# Refining a nanobody against a universal stress protein

A tyrosine on a helix marks this site on the universal stress protein from Aneurinibacillus. Glutamates and a methionine surround it, and a neighbouring loop offers isoleucines, a leucine and a lysine. Every structure and binding verdict here comes from computation, not experiment.

Target: MYHHILLAYDGSEHAKRAAEKAAEIADQFKTAVTVVTAYPKSPSHILGAKPITEEEMEAYWEEKATEIADLFLNHGVSFSKVVRAEDPKSLILDTAEELDVDLIILGSRGLSNYARLMLGGVSQAITQHAECDVLVVK

Starting nanobody: QVQLVESGGGLVQPGGSLRLSCAASGFTSRILRMNWYRQVPGQGLEWVTSITFGGTTDYADSVKGRFTVSRDNPKSTVSLQMNSLKPEDTGVYYCMALDYDGGFTEHWGQGTQVTVSS

Co-folded model of the target and the binder:
């Protein structure tokens, strides 16, 4: 049924539940998973220290995207990661199109330091604009 | 609940060495940057060193070549090896973890006293 699942993941509790659901579905259908993590460009302000670099943010968010690896491995599910400093809606939709994803899974809520956008806003936009099935996990 | 606990402070003679440790609890492996700051008597809070998640280090000019910071991400600890200590290194040393969980948040420890005196 499904051949390629996109999981949007930001490390929130809702995203962790979405990851669990994605692993269950991917195990059932023997489906590949691409984990997408969008993160904000860093502010450059820390007392006395050098600004946060893009390399530093990328390394940090790569680890965040990897923290669910054991979940997929325990289900025998292969996965890959896309980790970028980008608007989450754009990254999710573009990646889904590029990889011919047939199911997008994301949490109903998340965390956003950047502009107070909740995954509710992201999940709403994805359901409106995605050209594949979308599963919003509560 | 996030907590940072510094240890390893004490009294040492000039030219001596100390190793400070900072144990983080309530954190996952998500701490973006670990930092050491110091409060020197009669001066404000001074940045000493940082170590990024990926292990890149940076030091204030006053401590370069004498201090070495390291971190153990799985154990959520950071250490500061202080060599060739000088009286001007005397102060309260604070560990600060920069976390990102929907926003950049600074978590500070209680501090540990370092005294360098003859």
């Amino acid at each position: 049924m499904y051949h390629h699942i996109l999981l949007a993941y930001d490390g929130s509790e809702h995203a962790k539940r979405a990851a669990e659901k994605a692993a269950e579905i991917a195990d059932q259908f023997k489906t590949a998973v691409t984990v997408v993590t969008a993160y904000p460009k860093s502010p450059s302000h820390i007392l006395g220290a050098k600004p946060i670099t893009e390399e530093e943010m990328e390394a940090y968010w790569e680890e965040k995207a990897t923290e669910i690896a054991d979940l997929f491995l325990n289900h025998g599910v292969s996965f890959s990661k896309v980790v970028r400093a980008e608007d989450p809606k754009s990254l999710i939709l573009d990646t889904a199109e590029e990889l011919d994803v047939d199911l997008i899974i994301l949490g109903s809520r998340g965390l956003s330091n950047y502009a107070r956008l909740m995954l509710g806003g992201v999940s709403q936009a994805i359901t409106q604009h995605a050209e594949c099935d979308v599963l919003v996990v509560k | 609940q996030v907590q940072l606990v510094e240890s390893g402070g004490g009294l040492v003679q000039p030219g001596g060495s100390l190793r400070l440790s900072c144990a983080a609890s309530g954190f996952t492996s998500r701490i973006l940057r670990m930092n050491w700051y110091r409060q020197v008597p009669g001066q404000g809070l001074e940045w000493v060193t940082s170590i990024t998640f990926g292990g890149t280090t940076d030091y204030a000019d006053s401590v370069k070549g004498r201090f070495t910071v390291s971190r153990d991400n799985p154990k959520s600890t950071v250490s500061l090896q202080m060599n060739s200590l000088k009286p001007e290194d005397t102060g309260v040393y604070y560990c600060m973890a920069l976390d990102y969980d929907g926003g950049f948040t600074e978590h500070w420890g209680q501090g540990t006293q370092v005294t360098v005196s003859s």

Numbering runs sequentially along each chain, with no antibody scheme. All substitutions are in the binder, and each mutant is built on the working design, the best so far.

## 1. L98→Y

Consider L98→Y, replacing a CDR3 leucine that rests against target I46 and I52. Predicted affinity is about level with the working design, so leucine stays. The tyrosine meets target H45, P51 and I52 and hydrogen-bonds to the K50 backbone. The pose shifts, however, and binder R30 and Y37 lose their hydrogen bonds to target Y60 and L47. Gains and losses probably cancel.

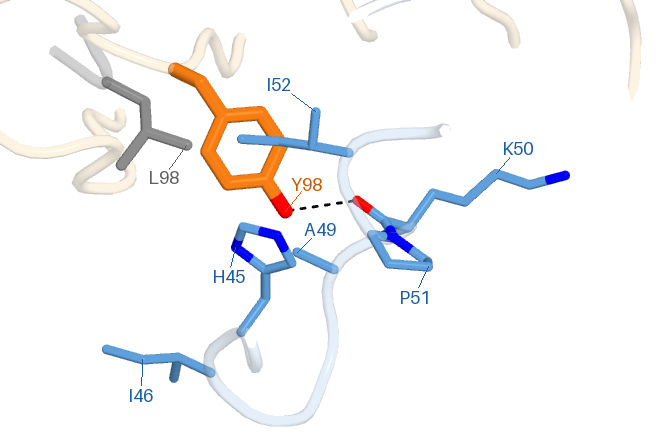
L98→Y near target H45, K50, P51 and I52, with the old side chain gray, the new one orange and target residues blue. Here and below, any dashes link polar atoms that lie close in one sampled model; the text counts only contacts that most of the models share.

## 2. F53→W

F53, in CDR2, lies against A59, Y60 and E63 of the target helix. For the F53→W mutant, predicted binding strength shrinks. No reliable pose emerges, but the larger ring may fit this surface poorly.

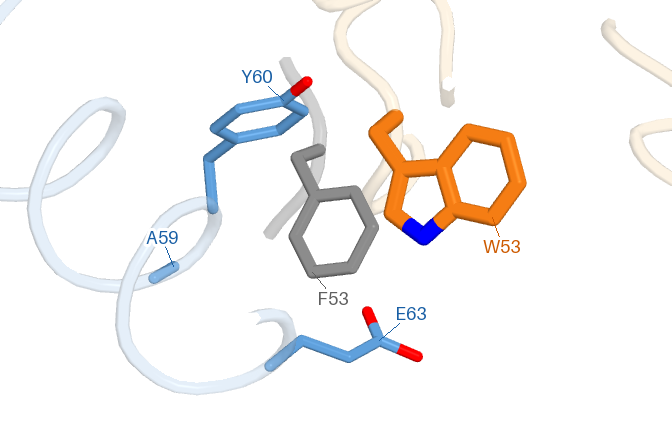
F53→W beside target A59, Y60 and E63.

## 3. L32→S + D58→I + Y100→A

In CDR1, L32 contacts target I52, M57 and Y60. In CDR2, D58 forms a salt bridge with target K50, while CDR3's Y100 meets target P40 and W61. The predicted consequence of L32→S + D58→I + Y100→A is greatly weakened binding, with no dependable pose. Shrinking two large side chains plausibly strips away nonpolar contact, though no single substitution can be blamed.

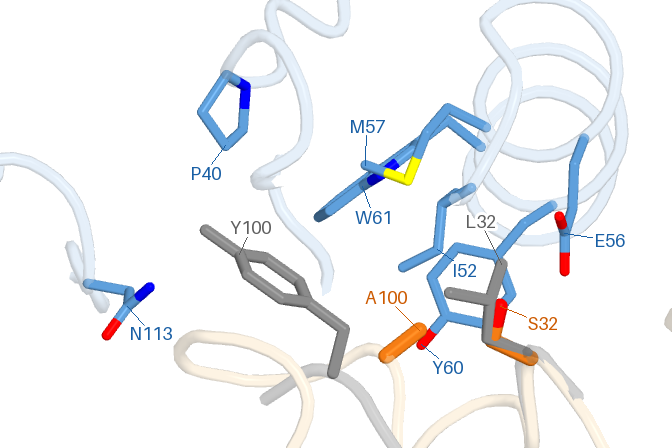
Y100→A and L32→S, overlaid on the earlier pose, near target P40, M57, Y60 and W61.

## 4. S29→V + D99→E + F104→L

S29, in CDR1, has no consistent target contact. In CDR3, D99 grazes target Y60, and F104 sits against target S42, P43, I52 and M57. Relative to the working design, S29→V + D99→E + F104→L yields a poorer predicted binder, with an uncertain pose. Losing the well-engaged phenylalanine ring is a reasonable suspect, but this mutant does not isolate it.

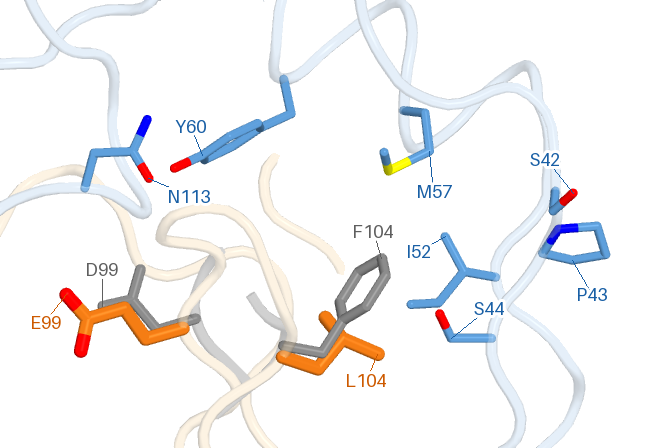
F104→L and D99→E near target P43, I52, M57 and Y60.

## 5. R30→I

Consider R30→I in CDR1, where the arginine's backbone hydrogen-bonds to target Y60. Predicted affinity is neither clearly raised nor lowered, and R30 stays. Isoleucine keeps that bond and adds contact with target Y60 and E63. A main-chain bond can survive a side-chain swap, which may explain the tolerance.

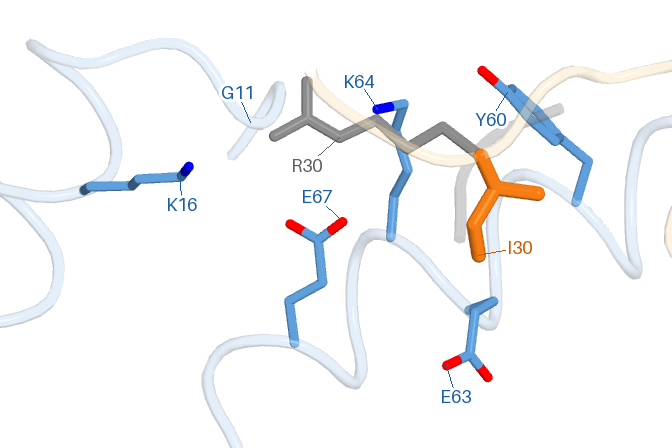
R30→I beside target Y60, E63 and K64.

## 6. M96→N

M96, at the base of CDR3, only brushes target I46. For the M96→N mutant, modelled binding strength falls, and the pose is unresolved. So slight a contact does not explain this; methionine may instead support the binder's own loop.

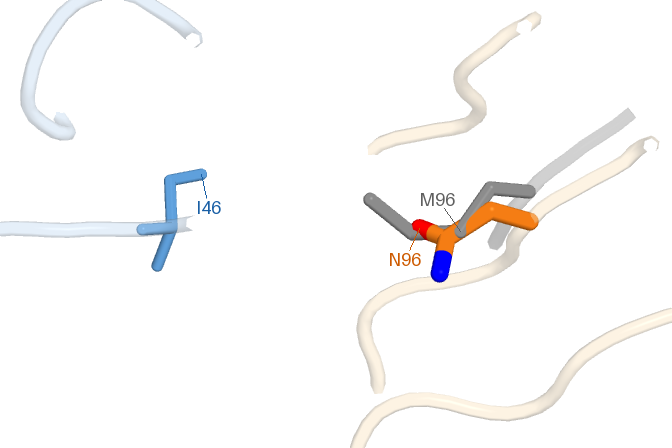
M96→N near target I46.

## 7. D58→Y

D58 lies against target K50 and pairs with its charge. The predicted consequence of D58→Y is strengthened binding, and this mutant becomes the working design. The salt bridge is gone, but tyrosine still contacts K50, now joined by binder framework residue W47. Lysine has a long hydrocarbon stem, and aromatic rings against it may be worth more than an exposed charge pair competing with water.

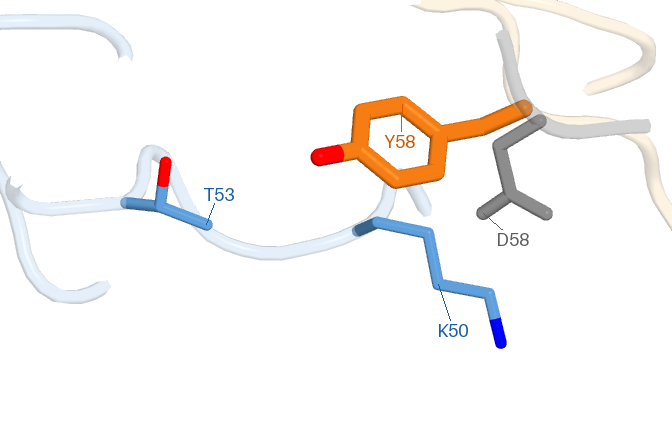
D58→Y beside target K50 and T53.

## 8. G102→R

G102, in CDR3, sits at the fringe of target L111 and S112. Relative to the working design, G102→R gives a poorer predicted binder. Arginine merely skims L111, and binder F104 loses contact with target M57. Glycine may allow a loop shape that seats F104 properly.

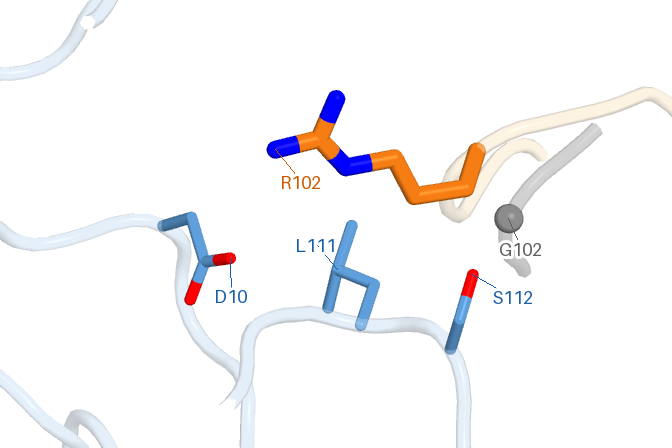
G102→R near target L111 and S112.

## 9. L98→G

Consider L98→G, which removes the side chain lying against target I46 and I52. Predicted affinity is lowered, and no trustworthy pose results. Since tyrosine is tolerated here, the position seems to need bulk against the target loop more than leucine specifically.

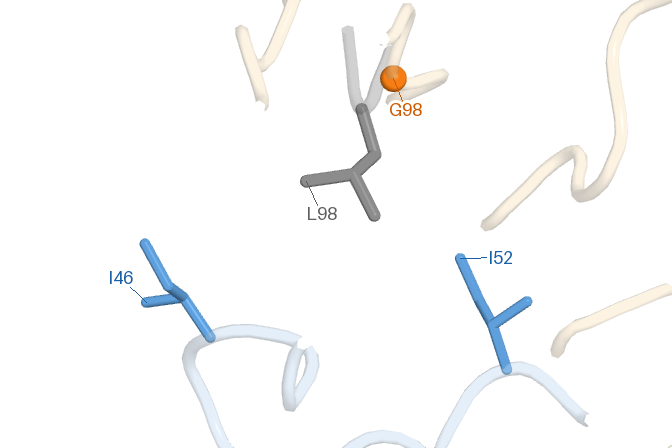
L98→G beside target I46 and I52.

## 10. S29→E + R33→L + F104→L

S29 now grazes target Y60 and K64, and F104 contacts target P43 and M57. R33, in CDR1, hydrogen-bonds to the target backbone at K50 and P51, touches I52 and forms a salt bridge with E56. For the S29→E + R33→L + F104→L mutant, predicted binding strength shrinks sharply, leaving no credible pose. The effects cannot be separated, although F104→L is common to this mutant and mutant 4.

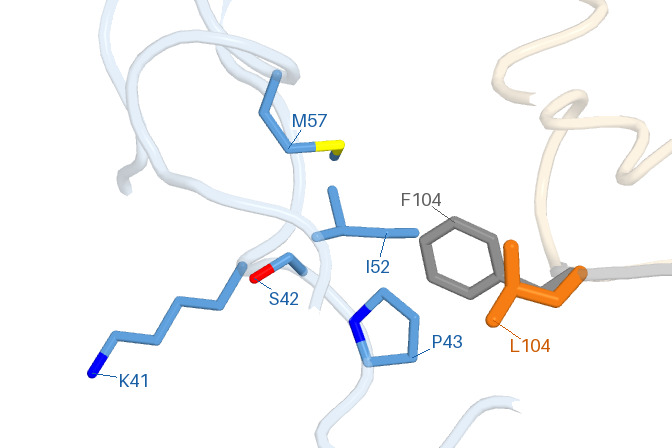
F104→L, overlaid on the earlier pose, near target P43, I52 and M57.

## 11. S29→A

S29 makes only glancing contact with target Y60 and K64. The predicted consequence of S29→A is roughly preserved binding, so serine stays. The alanine backbone hydrogen-bonds to target K64, which binder R30 now also touches. The serine hydroxyl appears dispensable, and the added contacts bring no clear benefit.

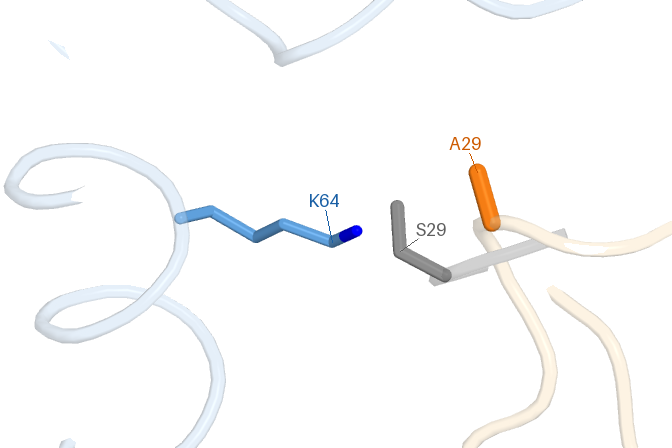
S29→A near target K64, with the old binder overlaid on the new pose.

## 12. S50→R

S50, in CDR2, lightly touches target A49. Relative to the working design, S50→R makes a far poorer predicted binder, with no settled pose. A long, charged side chain probably crowds the target loop and may repel target K50. Little contact need not mean spare room.

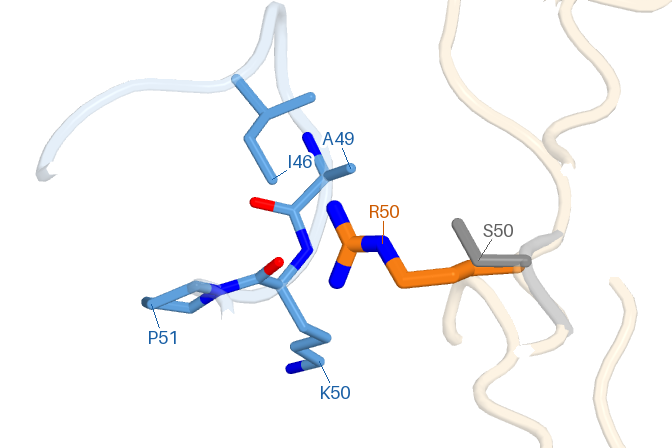
S50→R, overlaid on the earlier pose, near target I46, A49, K50 and P51.

## 13. R33→L

Consider R33→L alone, giving up the salt bridge to target E56 and the hydrogen bonds to the target backbone at K50 and P51. Predicted affinity is raised, and the substitution joins the working design. Leucine nestles against target I46 and I52, while binder Y37 gains a hydrogen bond to the I46 backbone and binder T56 gains one to E56. A nonpolar side chain likely suits these isoleucines better, with threonine taking over as the glutamate's partner. The drop in mutant 10 therefore probably involves its other substitutions.

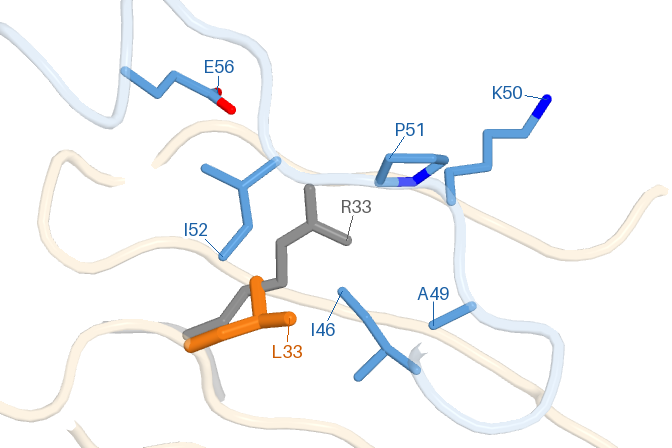
R33→L among target I46, K50, P51, I52 and E56.

## 14. L32→R

L32 occupies the patch formed by target I52, M57 and Y60. For the L32→R mutant, modelled binding strength plunges, and the pose cannot be placed reliably. Burying a charge in this nonpolar patch is probably costly, consistent with the decline when polar serine sits here in mutant 3.

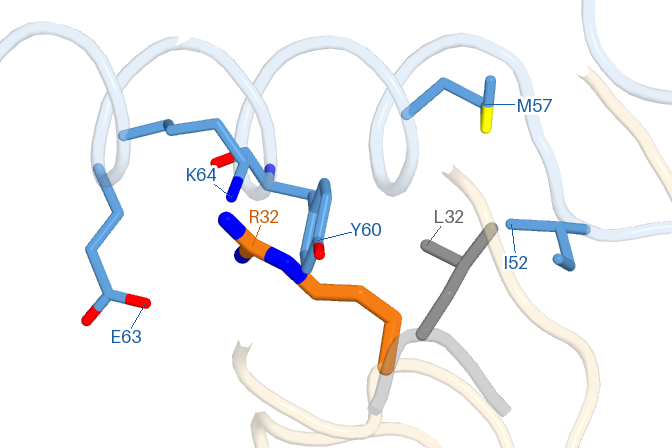
L32→R, overlaid on the earlier pose, near target I52, M57 and Y60.

## 15. R30→G + F53→L + D99→Y

R30 now forms a salt bridge with target E63 besides its backbone bond to Y60. F53 covers target A59 and Y60, and D99 grazes Y60. The predicted consequence of R30→G + F53→L + D99→Y is much weaker binding, without a convincing pose. All three positions border target Y60, so together the substitutions may disrupt the fit around it; their individual shares are unknown.

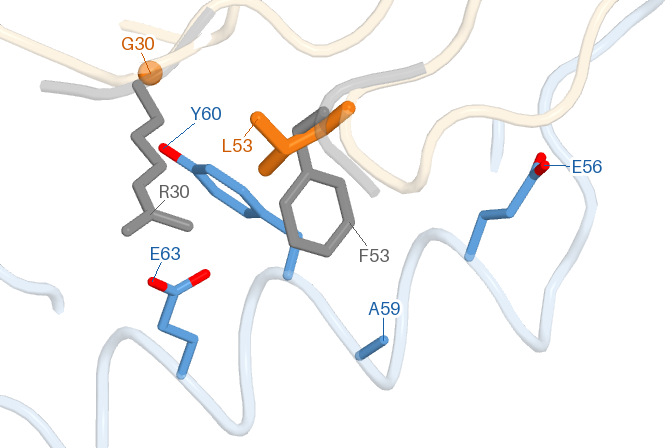
F53→L and R30→G near target A59, Y60 and E63.

## 16. G54→L + D99→V + E106→P

G54 in CDR2 and E106 in CDR3 make no lasting target contact, while D99 skims target Y60. Relative to the working design, G54→L + D99→V + E106→P produces a better predicted binder, and all three are carried forward.

L54 lies against target E56 and A59, and the backbones of binder F53 and L54 hydrogen-bond to E56. The backbone of binder S29 bonds to target Y60 and K64, while R30 loses its links to Y60 and E63. V99 and P106 make no regular contact. The added grip on the helix is a plausible cause, but reshaping CDR3 or removing its two negative charges could also contribute.

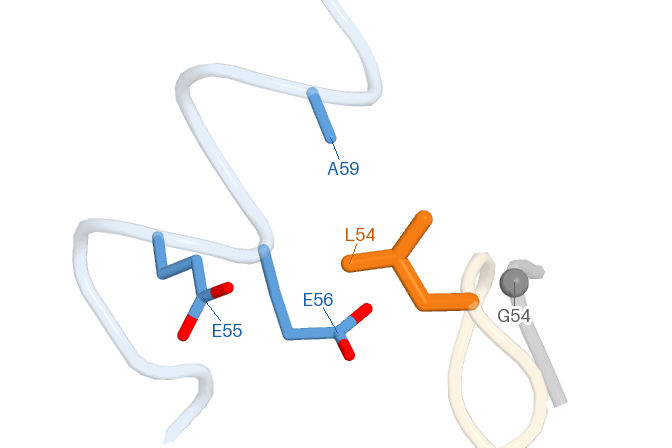
G54→L beside target E55, E56 and A59.

## 17. F104→V

Consider F104→V, replacing the ring that rests on target P40, P43 and M57. Predicted affinity is greatly lowered, with no reliable pose, so phenylalanine stays. Valine is probably too short to span the prolines and methionine. Both mutants containing F104→L also decline, consistent with a need for the broad ring.

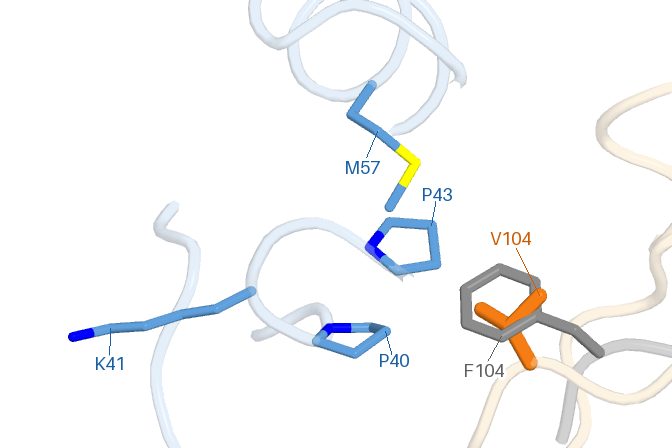
F104→V near target P40, P43 and M57.

## What the predictions favor

The best design overall is mutant 16, carrying R33→L + G54→L + D58→Y + D99→V + E106→P. Its predicted binding is far better than the starting nanobody's, though the modelled interface is only moderately certain.

Final nanobody: QVQLVESGGGLVQPGGSLRLSCAASGFTSRILLMNWYRQVPGQGLEWVTSITFLGTTYYADSVKGRFTVSRDNPKSTVSLQMNSLKPEDTGVYYCMALVYDGGFTPHWGQGTQVTVSS

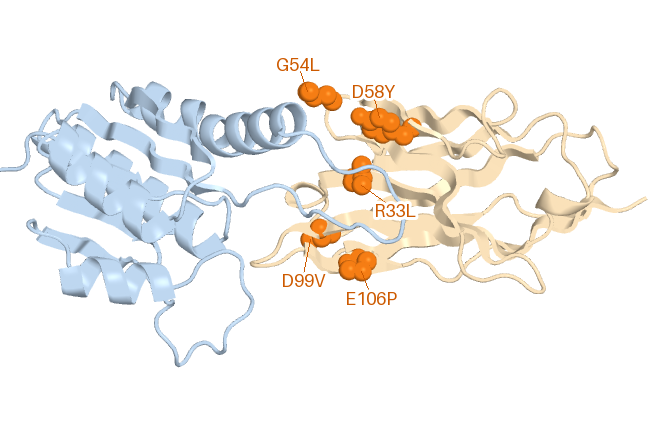
The final complex, with the target pale blue, the binder pale orange and side chains that differ from the start as orange spheres.

Along the target loop, the predictions favor nonpolar contact over the original salt bridges: leucine at binder position 33 against I46 and I52, and tyrosine at 58 against K50. Position 98 needs bulk, either leucine or tyrosine. Framework residues Y37 and W47 hold this loop in the model, though neither is tested.

On the target helix, the predictions favor nonpolar L32 against M57 and Y60, and F53 over tryptophan beside A59. Target E56 takes hydrogen bonds from binder T52, T56 and the CDR2 backbone, with L54 alongside, although L54 is supported only as part of a trio. From CDR3, the F104 ring covers target P40, P43 and M57, and Y100, never changed alone, meets P40, W61 and L111.

Binder positions 29 and 30 tolerate alanine and isoleucine, respectively, without clear gain. The substitutions to avoid are arginine at 32, 50 or 102, asparagine at 96, and anything that trims 98 or 104 to a small side chain.